User: The target is a DUF3630 family protein from Pseudomonadota: MAKTYLFLKPSELPLSASDLSAESVSPIGAEEVATCLKQALPSLAWSSPTEASGETENGWVEFSQPGEGSTRSLALRCSLRSDYSSLVQSLCDRFGWVAFDQTPMMFQPHRIPTAV

The starting binder is a nanobody, numbered sequentially like the target: QVQLVESGGGLVQPGGSLRLSCAASGSPISNYNIGWYRQAPGKQRELVAHITTDGSTNYADSVKGRFTISRDNAKNTVYLQMNSLKPEDTAVYYCNEDFYLNIKGKAFIFPLSSSWGQGTQVTVSS

In silico complex, binder last:
Amino acid sequence: MAKTYLFLKPSELPLSASDLSAESVSPIGAEEVATCLKQALPSLAWSSPTEASGETENGWVEFSQPGEGSTRSLALRCSLRSDYSSLVQSLCDRFGWVAFDQTPMMFQPHRIPTAV
Amino acid sequence: QVQLVESGGGLVQPGGSLRLSCAASGSPISNYNIGWYRQAPGKQRELVAHITTDGSTNYADSVKGRFTISRDNAKNTVYLQMNSLKPEDTAVYYCNEDFYLNIKGKAFIFPLSSSWGQGTQVTVSS
Repeated sequence: MAKTYLFLKPSELPLSASDLSAESVSPIGAEEVATCLKQALPSLAWSSPTEASGETENGWVEFSQPGEGSTRSLALRCSLRSDYSSLVQSLCDRFGWVAFDQTPMMFQPHRIPTAV
Repeated sequence: QVQLVESGGGLVQPGGSLRLSCAASGSPISNYNIGWYRQAPGKQRELVAHITTDGSTNYADSVKGRFTISRDNAKNTVYLQMNSLKPEDTAVYYCNEDFYLNIKGKAFIFPLSSSWGQGTQVTVSS
């Protein structure tokens, strides 16, 4: 089985988990995501405008967005056998994204991850 | 990788019923949270119903009381029973694997796969 993180672009930071809504997140376009990921993880191979994968120092990663024009999320699938929390945190810090795993733990820019 | 195929759509009169199927292959459907979505012409795709791996369900307000989502892990299938159909339910229906968050009793549901199936057309018209 794999672990999944979901990234969202909040309208304002910090985002309280209780404020999560359609109004508190902004769309992330496929071009914006591609620009960001190419900056942070230039070794990723892009199999489509919305799908990329490759090896990182944390291990293998697979990024995807649902294939629609204006999307609201970015998914990261990765191995349960490695710890990807530092990669997730660094992407949040760099691009102003929040992220969740399915427990759920919440990641925000420049904040310690918290159970929510 | 799980592959999901939609079926069961058709033409029905208002007040009629249909049952849609989301059949999985390549992996047990029991491992996935599954959502049914619909897209009418000129509109954005919207979540209609959702079922978690443990059987918890969520519905859009527009279908509550009329639609029922269920899973049959032995048949590797998730169903959408649609009763009391209205012309407003006319759309192509899709299923997808979802990311599910429960934060203090409130559910948030996001589609995970970028590869949507062909869908199944539901048309409600007299």

Model: Every structure and binding outcome here is computed, not measured.

User: Does Phe99Ser with Asn102Ser, both in the binder's CDR3, give the target a stronger partner than the starting design?

Model: No, a far weaker one is predicted. Binder Phe99 packs against target Thr4, Tyr5, Leu6, Phe100, Asp101 and Gln102, whereas serine only grazes Leu6, and the binder shifts. Position 102 skims target Pro104 either way, so losing the ring is the likelier cause.

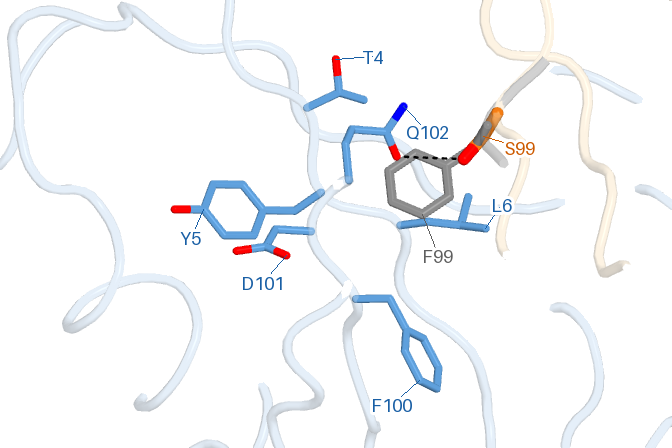
Phe99Ser near target Thr4, Leu6 and Phe100, with the old side chain gray, the new one orange and target residues blue. Here and below, any dashes link polar atoms that lie close in one sampled model; a bond that most other predictions lack is treated as absent in the text.

User: How does Leu112Ile, also in CDR3, compare with the starting design in affinity?

Model: It outperforms it in the prediction and becomes the current lead. Leucine rests on target Thr4; isoleucine instead meets Ala75 and makes a backbone hydrogen bond to Ser64. Binder Ser114 and framework Trp116 also gain hydrogen bonds to the target's Gln65–Pro66 backbone. Branching nearer the main chain may seat this stretch better.

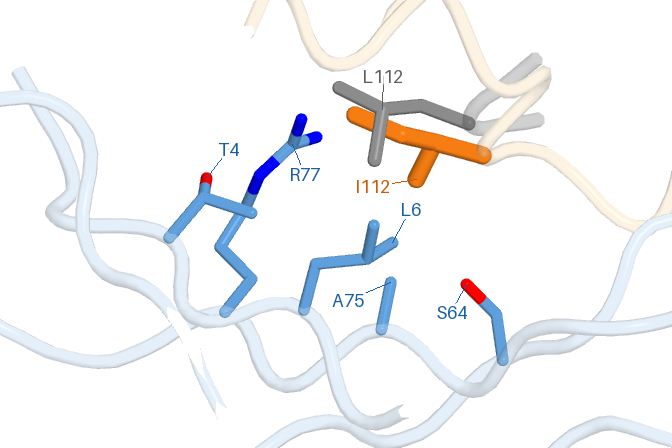
Leu112Ile with target Thr4, Ser64 and Ala75.

User: Tell me whether Phe110Tyr in CDR3 leaves binding better or worse than the current lead.

Model: Neither; predicted binding looks about equal, so the lead stays. Both rings cover target Leu6 and Leu8. Tyrosine also reaches Ser73, to no evident benefit.

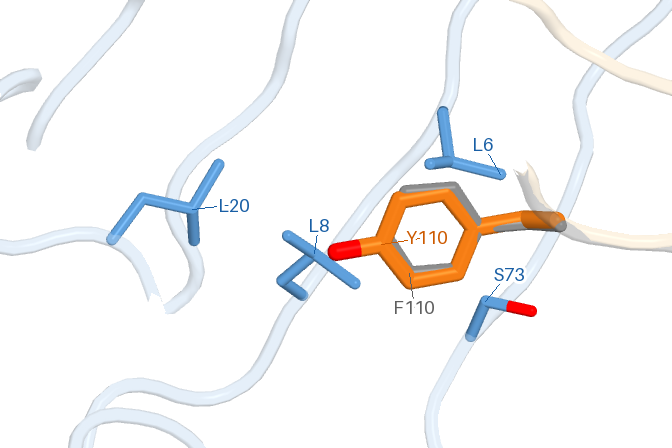
Phe110Tyr with target Leu6, Leu8 and Ser73.

User: Would a candidate with Phe110Thr and Ser114Tyr in CDR3 bind more weakly or more strongly?

Model: More weakly, the prediction suggests. Threonine keeps target Leu6 but loses Leu8. Tyrosine gives up the serine's hydrogen bonds to target Glu51 and Gln65, and binder Trp116 leaves Pro66. Either reduced hydrophobic cover or bulk at 114 could be responsible.

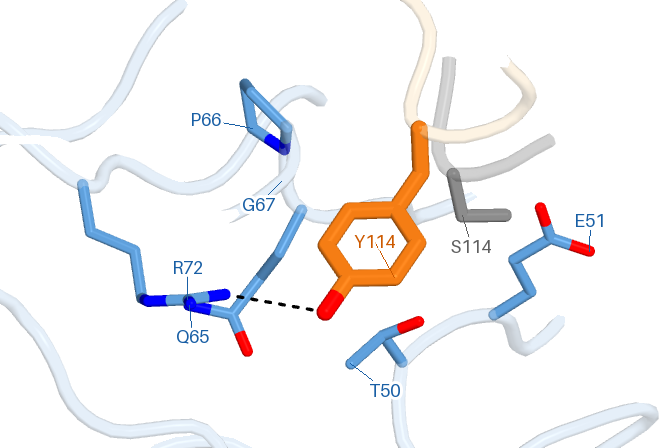
Ser114Tyr with target Glu51, Gln65 and Pro66.

User: Does Glu97Arg with Phe99Met, early in CDR3, impair binding?

Model: Yes, predicted binding is severely impaired. Binder Glu97 forms a salt bridge with target Arg77, and arginine puts a like charge there instead. Methionine retains part of the ring's packing but misses target Tyr5 and Phe100. Both changes plausibly hurt.

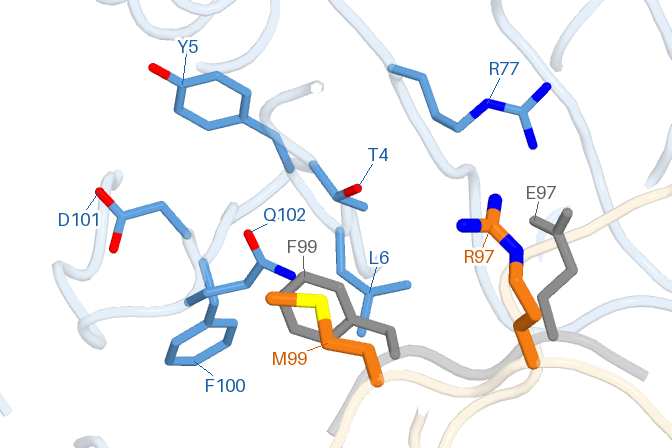
Glu97Arg and Phe99Met with target Tyr5, Arg77 and Phe100.

User: Indicate whether Phe99Ile with Ser114Phe raises, lowers or preserves binding.

Model: It lowers predicted binding sharply. The binder shifts, leaving isoleucine with only glancing contacts around target Leu6 and Leu8. Phe114 lies against target Pro27 and Arg72, without the serine's hydrogen bonds. A greasy side chain at 99 may not suffice, though the bulk at 114 clouds that inference.

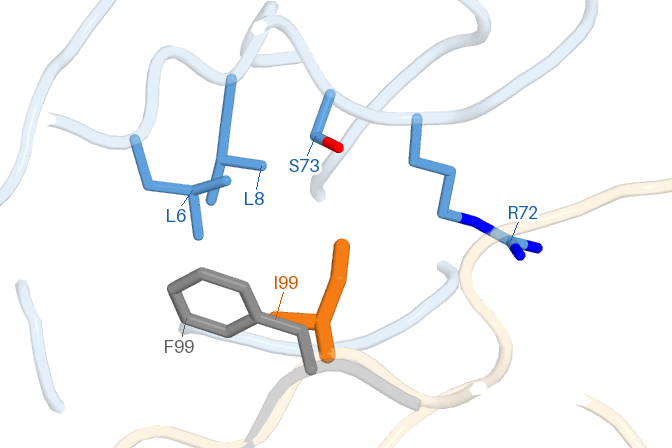
Phe99Ile with target Leu6, Leu8, Arg72 and Ser73, the old binder overlaid on the new pose.

User: Could you check whether Ser113Pro in CDR3 makes a stronger partner?

Model: No, the modelled partner is weaker. Neither residue does more than brush the target near Gln65 and Pro66, but binder Ile112 loses its packing on target Ala75, and Trp116 its packing on Pro66. Proline's constrained backbone may displace these neighbors.

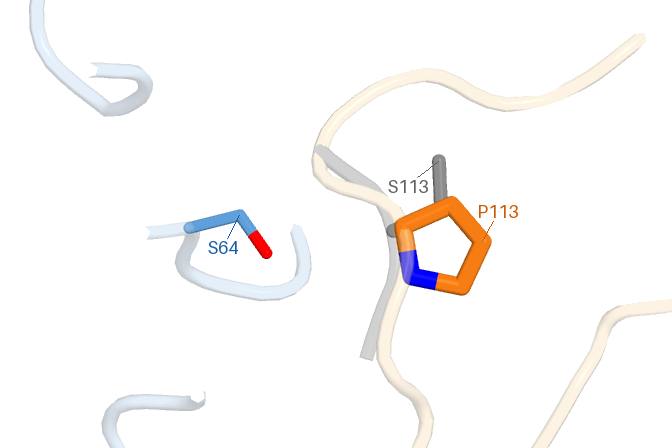
Ser113Pro beside target Ser64.

User: How does Ser113Trp with Ser114Gly compare with the current lead?

Model: Its predicted affinity is higher, and it takes over as lead. Tryptophan lies against target Ser64 and Arg77, where serine made little contact. Gly114 keeps the backbone bond to target Gln65 and uses its own backbone to hydrogen-bond to Glu51 and Ser64; binder Ser115 also bonds to Glu51. Aromatic rings suit arginine, and glycine may let the chain approach closely, but their contributions cannot be separated.

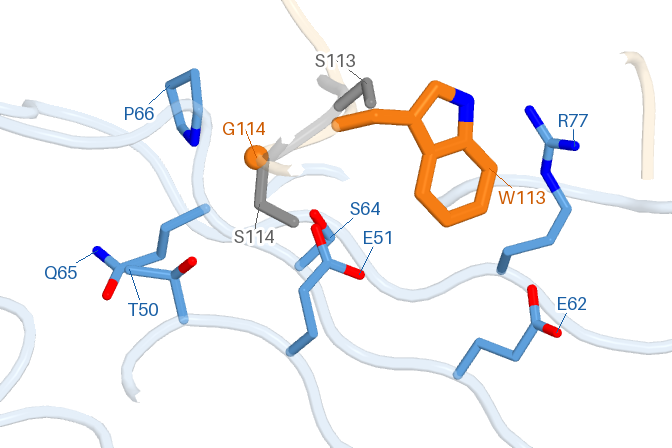
Ser113Trp and Ser114Gly with target Glu51, Ser64, Gln65 and Arg77.

User: Is binding better or worse with Asn31Phe in CDR1 plus Tyr100Leu, Ile112Leu and Trp113Asn in CDR3?

Model: Worse, as modelled. Phe31 gains a contact with target Met1, while binder position 100 has no stable contact either way. Leu112 trades target Ala75 for Thr4, and Asn113 replaces the broad tryptophan packing with a hydrogen bond to Arg77. Binder Gly114 also loses its bond to Ser64.

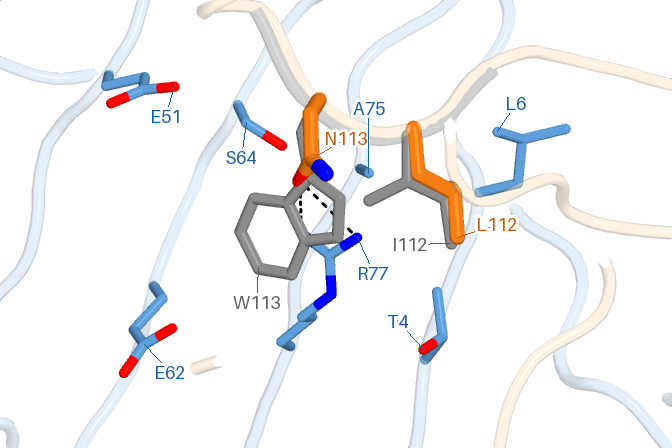
Ile112Leu and Trp113Asn with target Thr4, Ser64, Ala75 and Arg77.

User: Would Ile112Leu and Trp113Asn alone bind more weakly or more strongly than the lead?

Model: More weakly, by prediction, so this pair is enough to cause a decline. The same contact swaps recur, and binder Gly114 loses its bonds to target Glu51 and Ser64. Undoing the helpful isoleucine probably contributes, and asparagine's hydrogen bond does not compensate.

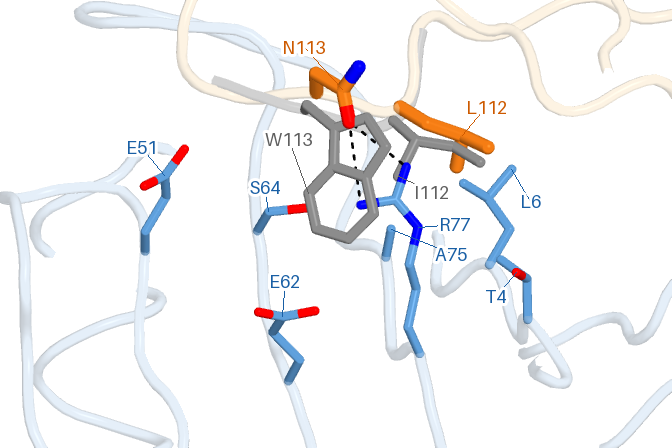
Ile112Leu and Trp113Asn beside target Thr4, Glu51, Ser64 and Arg77.

User: Does Phe99Leu with Gly114Asn impair binding?

Model: Yes, greatly, in the prediction. The binder adopts a different pose. Leucine keeps only target Leu6 from the ring's patch, and Asn114 sits by target Pro27, Ser70 and Arg72, having left Glu51, Ser64 and Gln65. Losing the ring may unseat the loop, although both sites change.

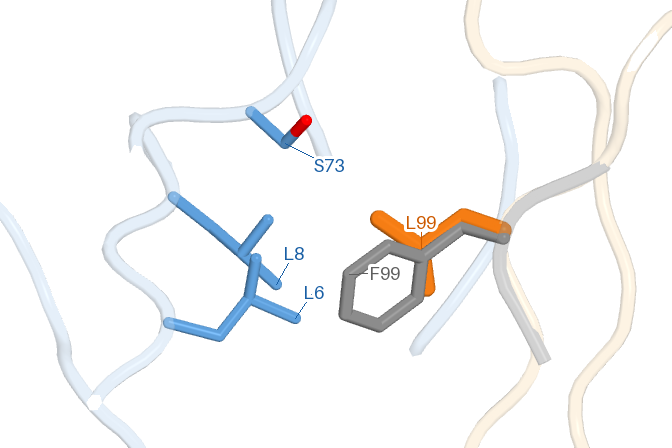
Phe99Leu with target Leu6, Leu8 and Ser73, the old binder overlaid on the new pose.

User: Does Phe99Glu with Leu101Phe in CDR3 raise, lower or preserve binding?

Model: It lowers computed binding drastically, and no reliable arrangement emerges from which to read new contacts. In the lead, binder Leu101 packs against target Phe100 and Pro104. Glutamate at 99 would bring charge to a partly hydrophobic patch near target Asp101, which is probably unfavorable.

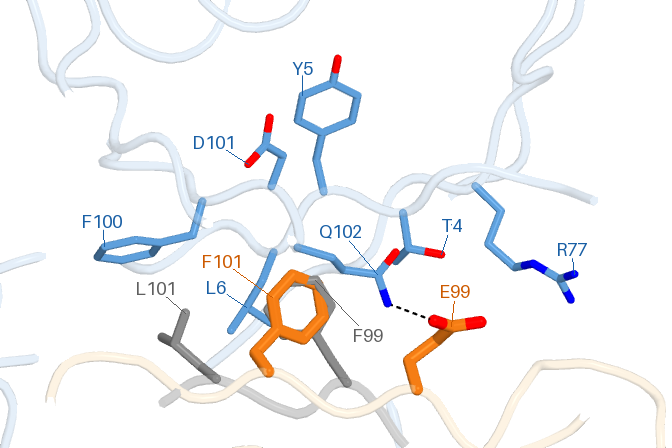
Phe99Glu and Leu101Phe with target Leu6, Phe100 and Asp101.

User: Does Glu97Tyr with Trp113His give the target a stronger partner?

Model: No, a much weaker one is expected. Tyrosine forfeits the salt bridge to target Arg77 and finds no lasting contact, while histidine loses the packing on Ser64 and Arg77. Binder Gly114 and Ser115 also release target Glu51. Removing both partners of Arg77 may loosen this whole region.

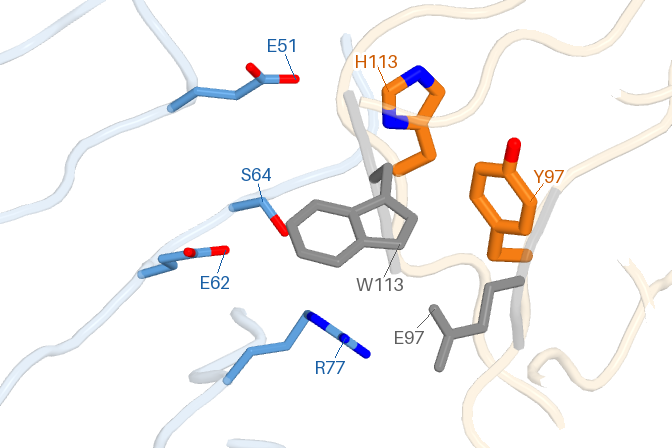
Glu97Tyr and Trp113His with target Glu51, Ser64 and Arg77.

User: How does a candidate with Tyr32Thr in CDR1, Ser56Arg in CDR2, and Lys106Arg and Phe110Tyr in CDR3 compare in affinity?

Model: It is predicted to outperform the current lead, and all these substitutions carry forward. Lys106 only skims target Leu20, whereas arginine hydrogen-bonds to the backbone of Ser18 and Leu20, a good use of its guanidinium group. Thr32 drops a faint contact with target Arg77, position 56 makes no persistent contact, and Tyr110 packs as phenylalanine does. Arg106 is the likeliest contributor, though it is never tested alone.

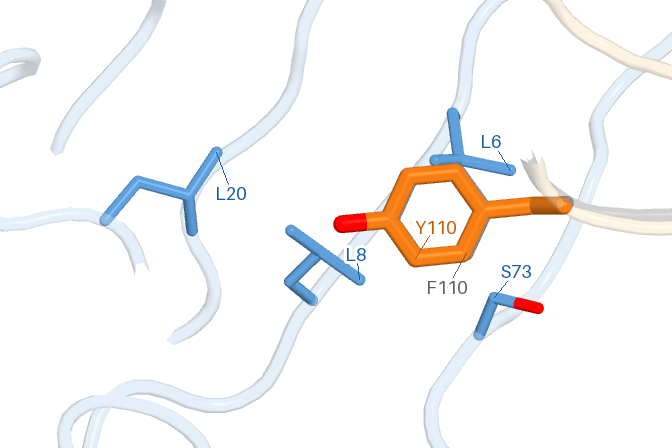
Phe110Tyr with target Leu6, Leu8, Leu20 and Ser73.

User: Tell me whether Tyr110Leu leaves binding better or worse.

Model: Far worse, according to the prediction. Tyrosine packs against target Leu6, Leu8 and Ser73, which leucine scarcely reaches, and binder Trp116 loses its packing on Pro66. Since phenylalanine and tyrosine perform alike, the broad aromatic ring appears to be what matters.

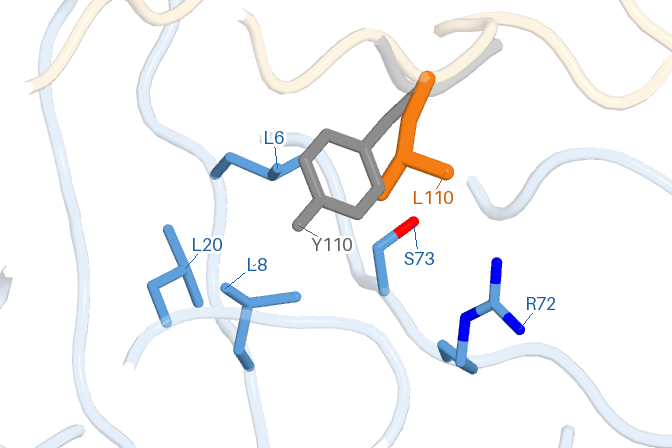
Tyr110Leu with target Leu6, Leu8 and Ser73.

User: Would Arg106Ser, Phe108Val, Ile112Trp and Trp113Leu together in CDR3 weaken or strengthen binding?

Model: Weaken it greatly, as computed, with no dependable placement on the target. The replaced binder residues all make contacts in the lead: Arg106 and Phe108 around target Leu20, Ile112 at Ala75, and Trp113 at Ser64 and Arg77. No single substitution can be blamed.

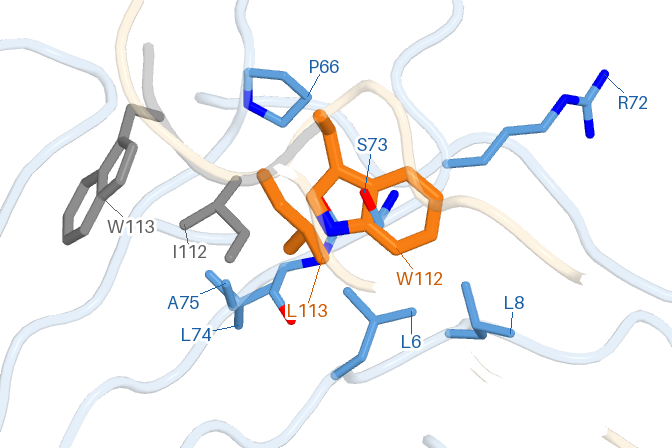
Ile112Trp and Trp113Leu, overlaid on the earlier pose, with target Leu6, Pro66 and Ala75.

User: Does Gly114Asn by itself impair binding?

Model: Yes, predicted binding is impaired. Asparagine keeps the backbone bonds to target Glu51 and Ser64, adds a hydrogen bond to Thr50 and packs against Gln65 and Pro66. However, the backbone pairing with Gln65 disappears, as do binder Trp116's bond to Pro66, Ile112's packing on Ala75 and Tyr110's on Ser73. The added side chain seems to nudge its neighbors out of place.

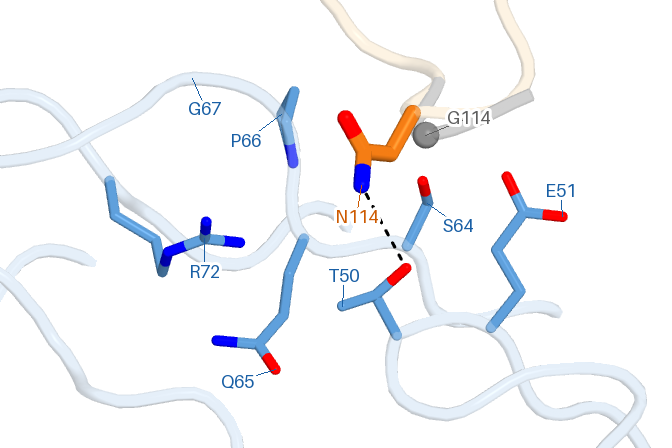
Gly114Asn with target Thr50, Glu51, Gln65 and Pro66.

User: Which design is best overall, and what does this target want from a binder?

Model: The best carries Tyr32Thr, Ser56Arg, Lys106Arg, Phe110Tyr, Leu112Ile, Ser113Trp and Ser114Gly. It is predicted to bind far better than the start, with a confidently modelled interface.

Its sequence is: QVQLVESGGGLVQPGGSLRLSCAASGSPISNTNIGWYRQAPGKQRELVAHITTDGRTNYADSVKGRFTISRDNAKNTVYLQMNSLKPEDTAVYYCNEDFYLNIKGRAFIYPIWGSWGQGTQVTVSS

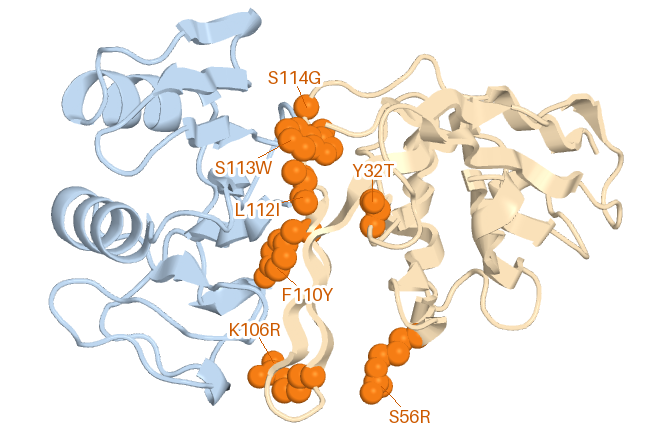
The whole final complex, target pale blue and binder pale orange, with side chains that differ from the start as orange spheres.

The predictions favor an interface carried by CDR3, with aromatic rings on the target's strands: binder Phe99 across target Thr4 to Leu6 and Phe100 to Gln102, and tyrosine or phenylalanine at 110 over Leu6 and Leu8. Binder Leu101, Ile103, Phe108 and Pro111 extend the hydrophobic contact, though their individual importance is untested.

Around target Arg77, they favor an acid at binder 97 and tryptophan at 113. Isoleucine at 112 and glycine at 114 appear to let the backbone hydrogen-bond along target Glu51, Ser64 and Gln65, with binder Trp116 on Pro66. Arginine at 106 plausibly adds a hold on the target backbone at Ser18 and Leu20.

They disfavor leucine at 110, proline at 113 and asparagine at 114. On evidence from combined substitutions only, also avoid replacing Phe99, putting positive charge at 97 or adding a bulky ring at 114.